# Antibody Fv designs against a putative iron-regulated membrane protein

The target is a putative iron-regulated membrane protein from *Aureimonas pseudogalii*.

Target sequence: MPDIYAIAVSVTELAQPGIKPKDLIEAVRERHPAASKKQIVRGAFMAVITQVEAEPGKAARMHEAAISGVFDDSEPRSSGKGMKYNKKTPKSEK

Starting Fv, numbered sequentially along each chain: VH: EVQLVESGAEVVKPGASVKMSCKASGYTFRFNISHWIKQTPGQGLEWIGAINIYYGTTSYTQKFKVKATLTSDKSSSTAYMQLSSLTSEDSAVYFCARPLLTETRISIYWGQGTSVTVSS VL: DIVMTQSPASLTVSLGQRATISCRASKSILRYGLNALHWYQQRPGQPPKLLIYLGSKLASGVPARFNGSGSGTDFTLNIHPVEEEDAATYYCQHIAGLLATFGSGTKLEIK

The predicted pose of the binder on its target:
């Protein structure tokens, strides 16, 4: 199972200026087929907060992909639950 | 091994501009971000901004948006910072720093600092 | 903009004792289970060096006597036992997407 560092490295390599969120997520998933959706979002965020994004909108693109249902196409509800779930990870007490 | 070498100290007059450089040697890859940090005695560290060396995209703290201009030359893995309309408040040491994210860890490489003295 | 408040501004600690340095964010910087906070050490005459990233992870080559803890808004750097080479200024740093912000620094002196 790939760890958060490997996913973060892939995000930094694949996130060219102008890349669309859907295409970025698909490319990351192709490199890391065993990664859960949660692991992909965490790895993307790790890349952003360890290297300072010098391209506007990268963090927003990954966040929007996380709430759009890219993680689970069987969940057609509003993306609000997915966003809430990501903010309240089981190990987090904040 | 990665080494960041900054250009030498500058003594300049008020109102002038100065351009400093930060060159990586021994290791270069496209996802390197070059940060710039100002340090004055008693003021600690101030983040100025960052540049993606390969794409040329930039980000600045609001305070430095007019004062600083970041550019790069990806073929030589060099980042540049130009400071304009210098005043005595710009006298400081300016560091460049580049994070390196690998599949196992995060490292930060720092240059030795460029001293800028604005003297009337 | 998130304000990073670091305290104390300076402290003096006896060799072998514990140094405790605090950093507080004006709002939570925890997202997706990750704290966007890093700690740096700067010895006199040297550039800063990364000590701890993501609130609690030790950087490569950093001894285990350095410990980062806290989450959300309140973060602590502990050094125990304090060694002579730890005389330095310590900075916390928040990184958010497009911006980074340093705390004001804490100067540690060893007596």
């Amino acid at each position: 199972m790939p760890d958060i560092y490997a996913i973060a490295v892939s995000v930094t390599e694949l996130a060219q200026p102008g890349i669309k969120p859907k295409d970025l997520i698909e490319a990351v998933r192709e490199r890391h087929p065993a990664a859960s959706k949660k692991q992909i979002v965490r790895g993307a965020f790790m890349a952003v907060i360890t290297q300072v994004e010098a391209e506007p909108g990268k963090a927003a693109r990954m966040h929007e992909a996380a709430i759009s249902g890219v993680f689970d196409d069987s969940e057609p509800r509003s993306s609000g639950k997915g966003m809430k779930y990501n903010k309240k990870t089981p190990k987090s007490e904040k | 091994e990665v080494q960041l070498v900054e250009s030498g100290a500058e003594v300049v007059k008020p109102g002038a501009s100065v351009k400093m450089s930060c060159k990586a040697s021994g290791y270069t890859f496209r996802f390197n971000i070059s940060h710039w940090i100002k340090q004055t005695p008693g003021q600690g560290l101030e983040w100025i901004g960052a540049i993606n060396i390969y794409y040329g995209t930039t980000s600045y703290t609001q305070k430095f948006k007019v004062k600083a201009t970041l550019t790069s030359d990806k073929s030589s893995s060099t980042a540049y910072m130009q400071l304009s309309s210098l005043t005595s408040e710009d006298s400081a040491v300016y560091f460049c720093a580049r994070p390196l994210l690998t599949e196992t860890r995060i490292s930060i490489y720092w240059g030795q600092g460029t001293s800028v003295t604005v003297s009337s | 903009d998130i304000v990073m408040t670091q305290s104390p501004a300076s402290l003096t600690v006896s060799l072998g004792q514990r140094a405790t340095i605090s950093c507080r964010a004006s709002k939570s910087i925890l997202r997706y289970g990750l704290n966007a906070l890093h700690w740096y050490q700067q010895r006199p005459g040297q550039p800063p060096k990364l000590l701890i990233y993501l609130g609690s992870k030790l950087a490569s080559g950093v001894p285990a006597r350095f410990n980062g803890s806290g989450s959300g808004t309140d973060f602590t750097l502990n050094i125990h036992p304090v060694e002579e080479e730890d005389a330095a200024t310590y900075y916390c740093q928040h990184i958010a997407g497009l911006l980074a912000t340093f705390g004001s620094g804490t100067k540690l002196e060893i007596k």

All structures and binding effects described here are computed predictions, and none has been measured.

## CDR loops at the core and rim

The first design combines heavy L101K and light Y32L, and predicted binding is greatly reduced. In the starting Fv, heavy L101 in CDR-H3 rests against target A8, V9 and Q51. Light Y32 in CDR-L1 touches target V41 and F45 and hydrogen-bonds to R42 and H63. The variant cannot be placed reliably. A charge on a largely nonpolar patch and the lost aromatic ring are both plausible causes. The starting Fv remains the best design so far, the parent and reference for each new design until one improves on it.

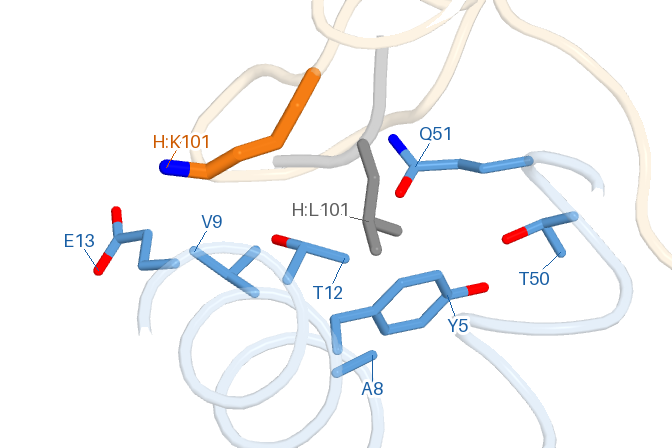
Heavy L101K laid onto the earlier pose near target A8, V9 and Q51, with the old side chain gray, the new one orange and target residues blue. Each close-up shows one of several predicted models, with close polar atoms joined by dashes; only those that persist from model to model count as bonds in the text.

With light L30P, predicted binding is essentially unchanged. Neither side chain makes lasting contact with the target from this CDR-L1 position, which may explain the indifference. The replacement is not kept.

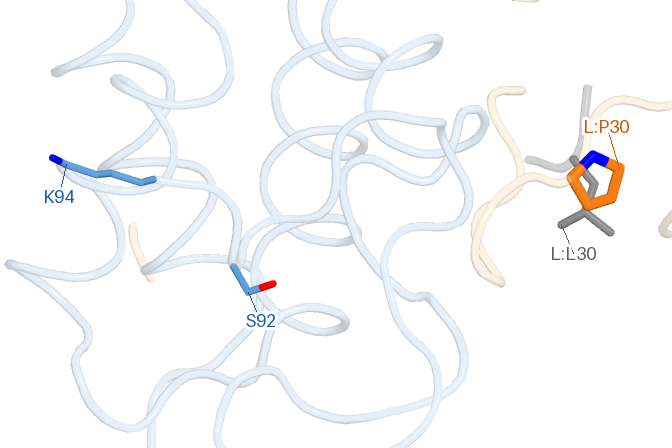
Light L30P with target S92 and K94.

Light L98I is predicted to be advantageous. The leucine in CDR-L3 only grazes the target between V52 and P56, whereas isoleucine settles against A54 and P56. Branching nearer the backbone probably suits this loop surface better. Heavy T57 also moves from target E55 to P17. This becomes the best design so far.

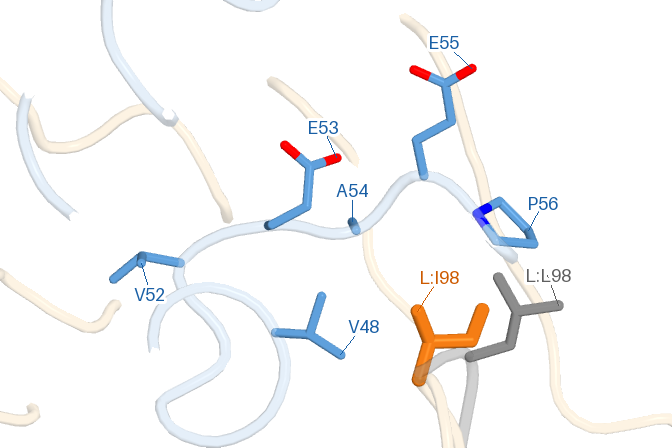
Light L98I beside target A54 and P56.

Heavy R30Y is predicted to be tolerated, with no clear gain, and is not adopted. The CDR-H1 arginine touches target V9 and forms a salt bridge with E13, while tyrosine holds no steady contact. The salt bridge therefore appears to contribute little, as is common for exposed ion pairs.

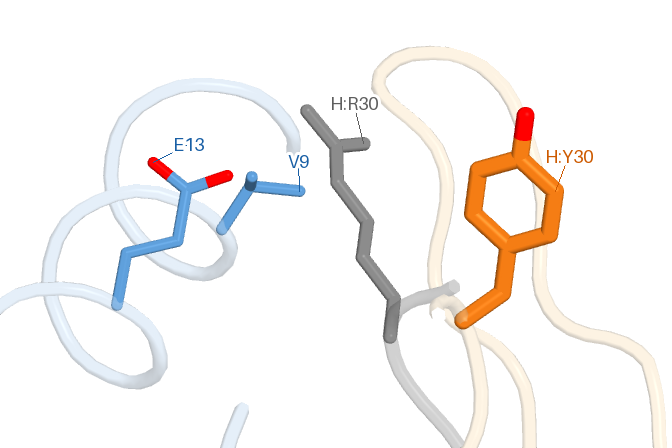
Heavy R30Y near target V9 and E13.

## Contacts around target Q51 and V52

Combining heavy S59I/L101F with light G33S sharply reduces predicted binding, and no dependable pose emerges. In the parent, heavy S59 and light G33 only brush the target, while heavy L101 lies against target A8, V9 and V52. Phenylalanine may be too bulky there, or serine may restrict a turn that needs glycine, but the effects cannot be separated.

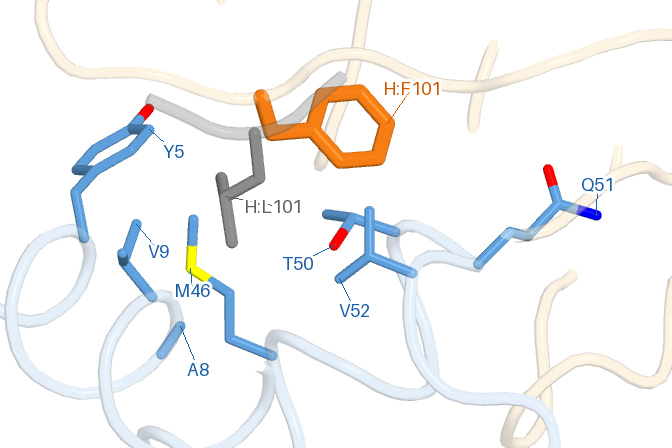
Heavy L101F laid onto the earlier pose near target A8, V9 and V52.

Heavy I33V with light I95L leaves predicted binding about the same. Valine in CDR-H1 retains the contacts with target V52 and A54, and leucine in CDR-L3 retains those with I49 and Q51. Both sites seem to accept modest changes in aliphatic shape. The pair is not carried forward.

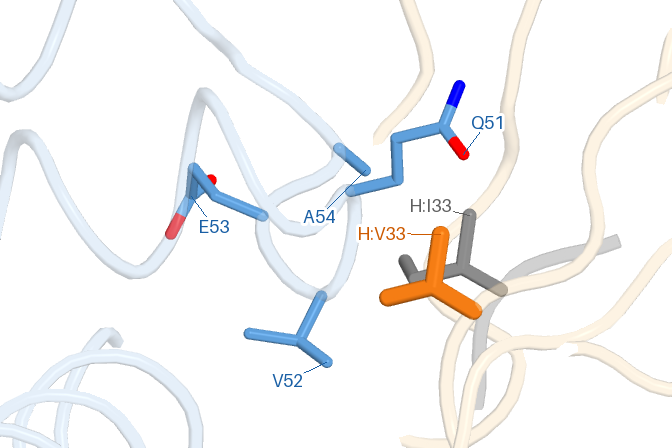
Heavy I33V beside target V52 and A54.

The pairing of heavy L101V and light I95K is predicted to be severely damaging. The shorter valine keeps target V9 and V52 but loses A8. Lysine keeps target Q51 but loses I49, and the pose shifts. Charge next to the nonpolar I49 is a likely cost, although the valine may share responsibility.

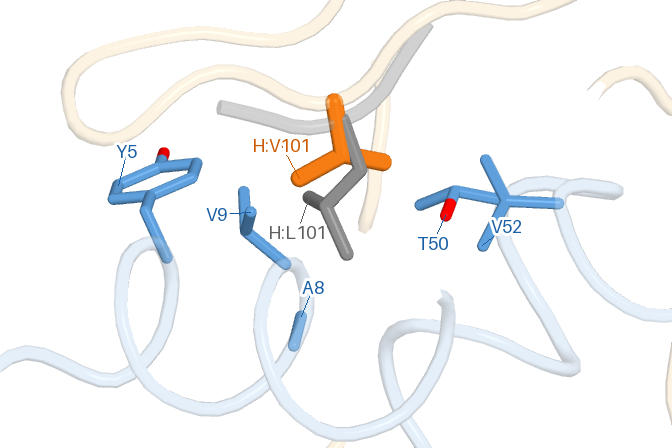
Heavy L101V near target A8, V9 and V52, with the old binder laid onto the new pose.

Predicted binding is reduced by heavy P99I. This CDR-H3 proline sits against target Q51 and V52, whereas isoleucine touches T50 instead. The hydrogen bond from heavy H35 to the target Q51 backbone also disappears, as do the contacts of heavy Y55 with target Q16 and heavy T57 with P17. The compact, rigid ring probably helps seat the surrounding loops.

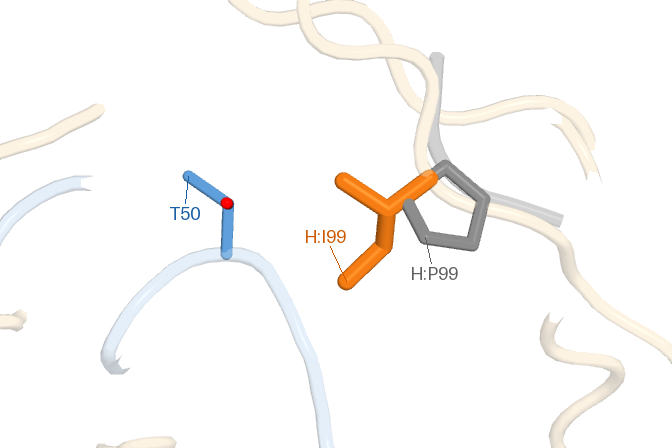
Heavy P99I near target T50, with the old binder laid onto the new pose.

For heavy I33Y with light L34T, predicted binding is greatly reduced. Tyrosine trades target V52 and A54 for Q51. Light L34 spans target I4, R42, F45, M46 and I49, but the smaller, more polar threonine reaches only F45. Hydrogen bonds from light Y32 to target H63 and from light H38 to the target I49 backbone are lost too. Either replacement could be disrupting a close hydrophobic fit.

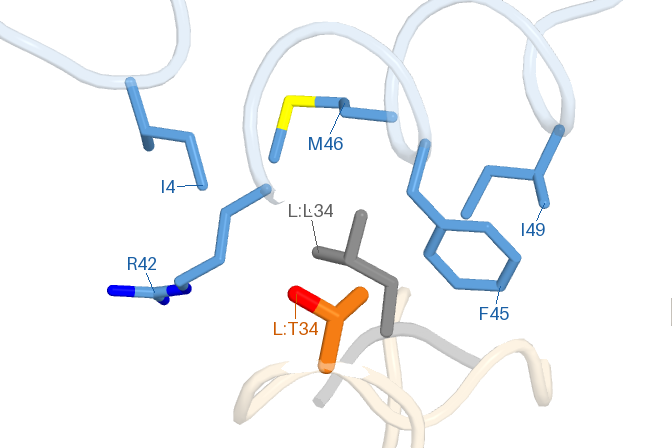
Light L34T among target I4, R42, F45, M46 and I49.

## The helix face from target F45 to T50

Heavy I106F with light L54F/G97F is predicted to be tolerated. Heavy F106 keeps the contact with target T50, and light F54 in CDR-L2 adds T50 to M46 and I49. Light F97 reaches target V48, A59 and H63 and forms a backbone hydrogen bond with E53. However, light Y32 loses target H63 and light L34 loses target I4. Gains and losses may cancel, and the set is not retained.

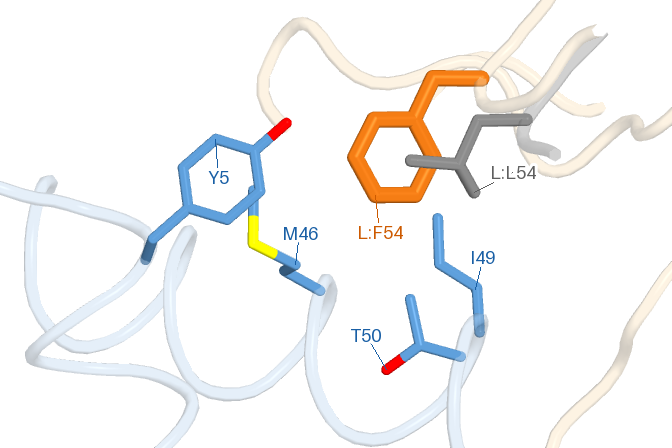
Light L54F against target M46, I49 and T50.

Light L54Y alone is predicted to be highly damaging. Leucine covers target M46 and I49, while the tyrosine variant has no reliable pose. Since phenylalanine is accommodated in the preceding combination, the hydroxyl may be the difficulty on this nonpolar surface, though the accompanying replacements make that comparison uncertain.

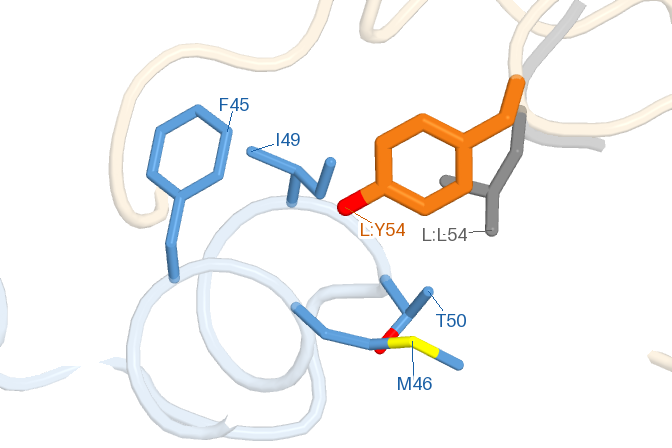
Light L54Y laid onto the earlier pose near target M46 and I49.

Together, heavy E103P and light L34I reduce predicted binding. The CDR-H3 proline keeps target V9 but loses A6, and isoleucine keeps I4, R42 and F45 but loses M46 and I49. The pose shifts, breaking the hydrogen bond from heavy H35 to target Q51. Leucine's shape may matter as well as its hydrophobicity, although proline could also distort the heavy loop.

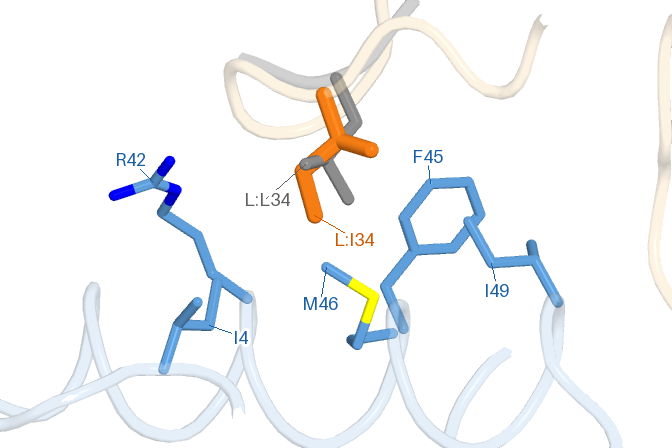
Light L34I near target F45, M46 and I49, with the old binder laid onto the new pose.

Light A36I is predicted to be damaging. The CDR-L1 alanine touches target I49, and isoleucine adds F45. Yet the pose moves, and heavy H35, Y55 and T57 lose contacts with target Q51, Q16 and P17, respectively. The larger side chain seems to act as a wedge, gaining local contact at the expense of the overall fit.

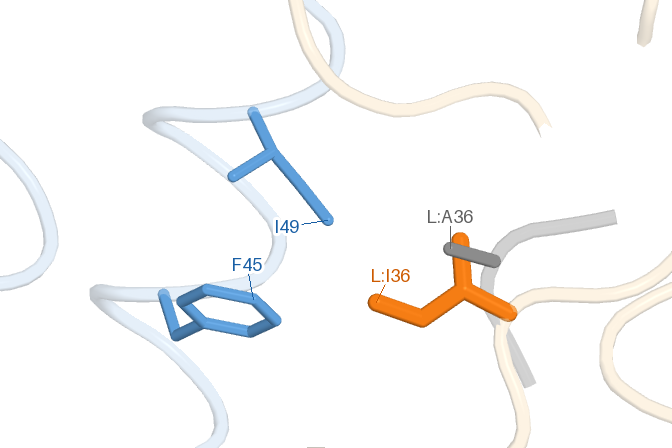
Light A36I beside target F45 and I49.

## CDR-L3 and neighboring loops

With heavy T104P and light I95P, predicted binding is improved. Heavy T104 scarcely reaches target Y5, whereas the backbone of the proline hydrogen-bonds to it. Light P95 keeps target I49 but gives up Q51. Heavy Y55 gains a hydrogen bond to the target E13 backbone, although heavy E103 now approaches the like-charged target D3. The prolines may stiffen their loops in useful conformations, but neither can be credited alone. Both enter the best design so far.

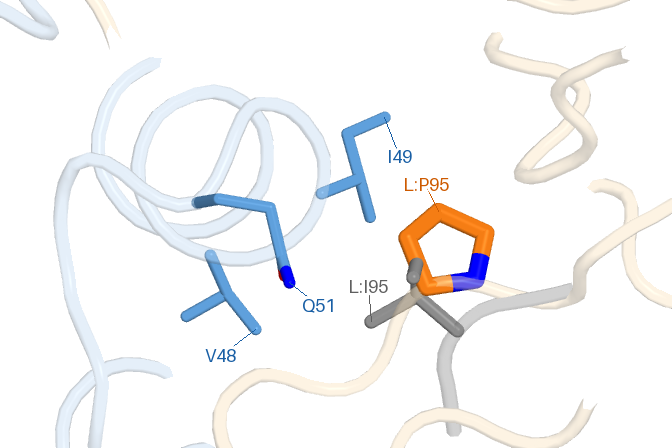
Light I95P near target V48, I49 and Q51.

Heavy R30T/I33V leaves predicted binding effectively unchanged and is set aside. Heavy R30 has no stable contact in this parent, nor does threonine. Valine extends the contact at target V52 to E53 and A54, while light I98 loses a backbone hydrogen bond with target A54, possibly offsetting the gain.

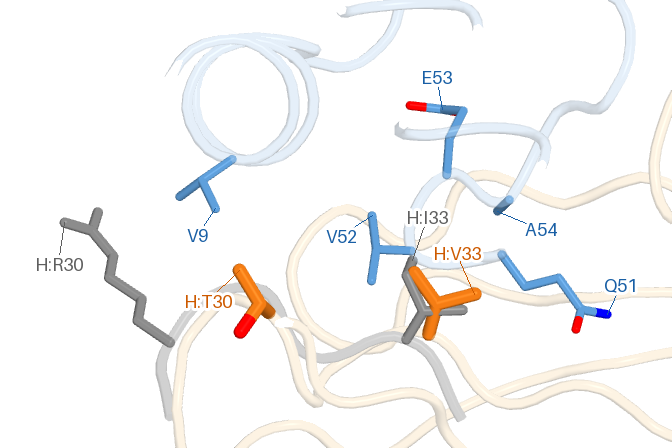
Heavy R30T/I33V with target V9, V52, E53 and A54.

Heavy I33V with light Y32E/A96F is predicted to be advantageous, and all three replacements are carried forward. Valine preserves the contact with target V52. Glutamate gives up target V41 and H63 but keeps F45 and R42, including the backbone hydrogen bond, and its charge may suit the nearby arginine. Light A96 hardly meets the target, whereas phenylalanine lies against target F45, V48 and P56. Filling this nonpolar space is a plausible source of the gain, though this design does not isolate it.

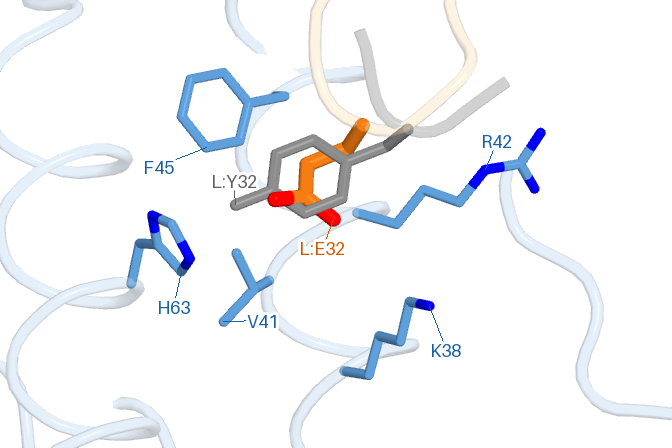
Light Y32E near target V41, R42, F45 and H63.

## The side facing target Y5

Light Y53D, in the framework, strongly reduces predicted binding. Both side chains only skim target Y5, so direct contacts do not explain the result. The pose shifts, heavy R30 loses target V9 and E13, and heavy Y55 loses its hydrogen bond to target E13. The tyrosine may support neighboring loops, or the added charge may be unfavorable.

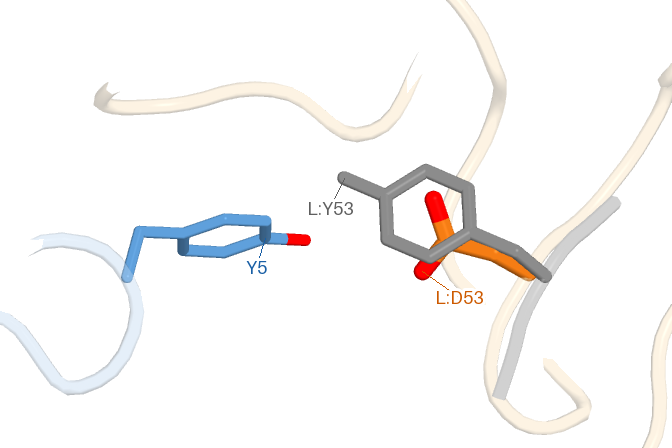
Light Y53D near target Y5, with the old binder laid onto the new pose.

Heavy E103P with light F96S is predicted to be very damaging. Proline removes the like-charge pairing with target D3, keeps Y5 and adds V9. Serine, however, abandons target F45, V48 and P56, and light I98 and L99 also lose interactions with the target's A54 and P56. This fits an important role for the phenylalanine, but heavy E103P appears only in designs with reduced predicted binding and may contribute.

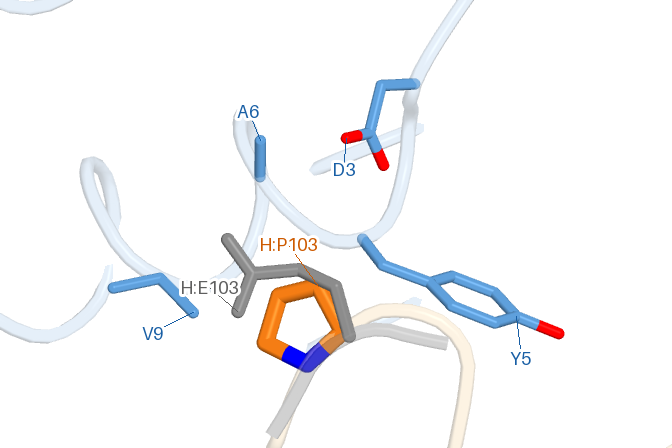
Heavy E103P near target D3, Y5 and V9.

## What the predictions favor

The best design overall carries heavy I33V/T104P and light Y32E/I95P/A96F/L98I. Its predicted binding is greatly improved over the starting Fv, and its interface is modelled with confidence.

Final Fv: VH: EVQLVESGAEVVKPGASVKMSCKASGYTFRFNVSHWIKQTPGQGLEWIGAINIYYGTTSYTQKFKVKATLTSDKSSSTAYMQLSSLTSEDSAVYFCARPLLTEPRISIYWGQGTSVTVSS VL: DIVMTQSPASLTVSLGQRATISCRASKSILREGLNALHWYQQRPGQPPKLLIYLGSKLASGVPARFNGSGSGTDFTLNIHPVEEEDAATYYCQHPFGILATFGSGTKLEIK

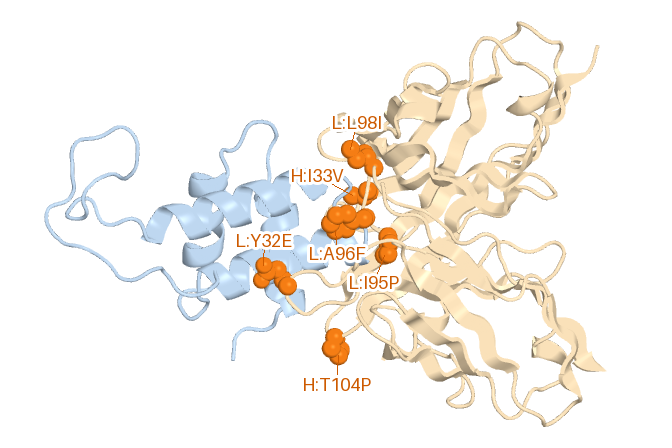
The final complex, with the target pale blue, the binder pale orange and side chains that differ from the start as orange spheres.

The predictions favor closely fitted nonpolar side chains along the target helix from F45 to T50: leucine at light 34 and 54, a small alanine at light 36, proline or an aliphatic residue at light 95, and phenylalanine at light 96. Light I98 continues this surface onto target P56. Around target V52 and V9, they favor valine or isoleucine at heavy 33, proline at heavy 99 and leucine at heavy 101.

Hydrogen bonds complete the modelled interface. Heavy H35 and light Y40 and Q93 engage target Q51, light H38 meets the target I49 backbone, and the heavy P104 backbone meets target Y5. Light 30 and heavy 30 accept the replacements tried, and light 32 can be glutamate in the final combination.

The clearest replacements to avoid are isoleucine at light 36 or heavy 99, tyrosine at light 54 and aspartate at light 53. Combined designs also argue, less directly, against lysine in the hydrophobic core, smaller polar residues at light 34 or 96, and proline at heavy 103. Added contacts appear useful only when both chains stay seated on the target.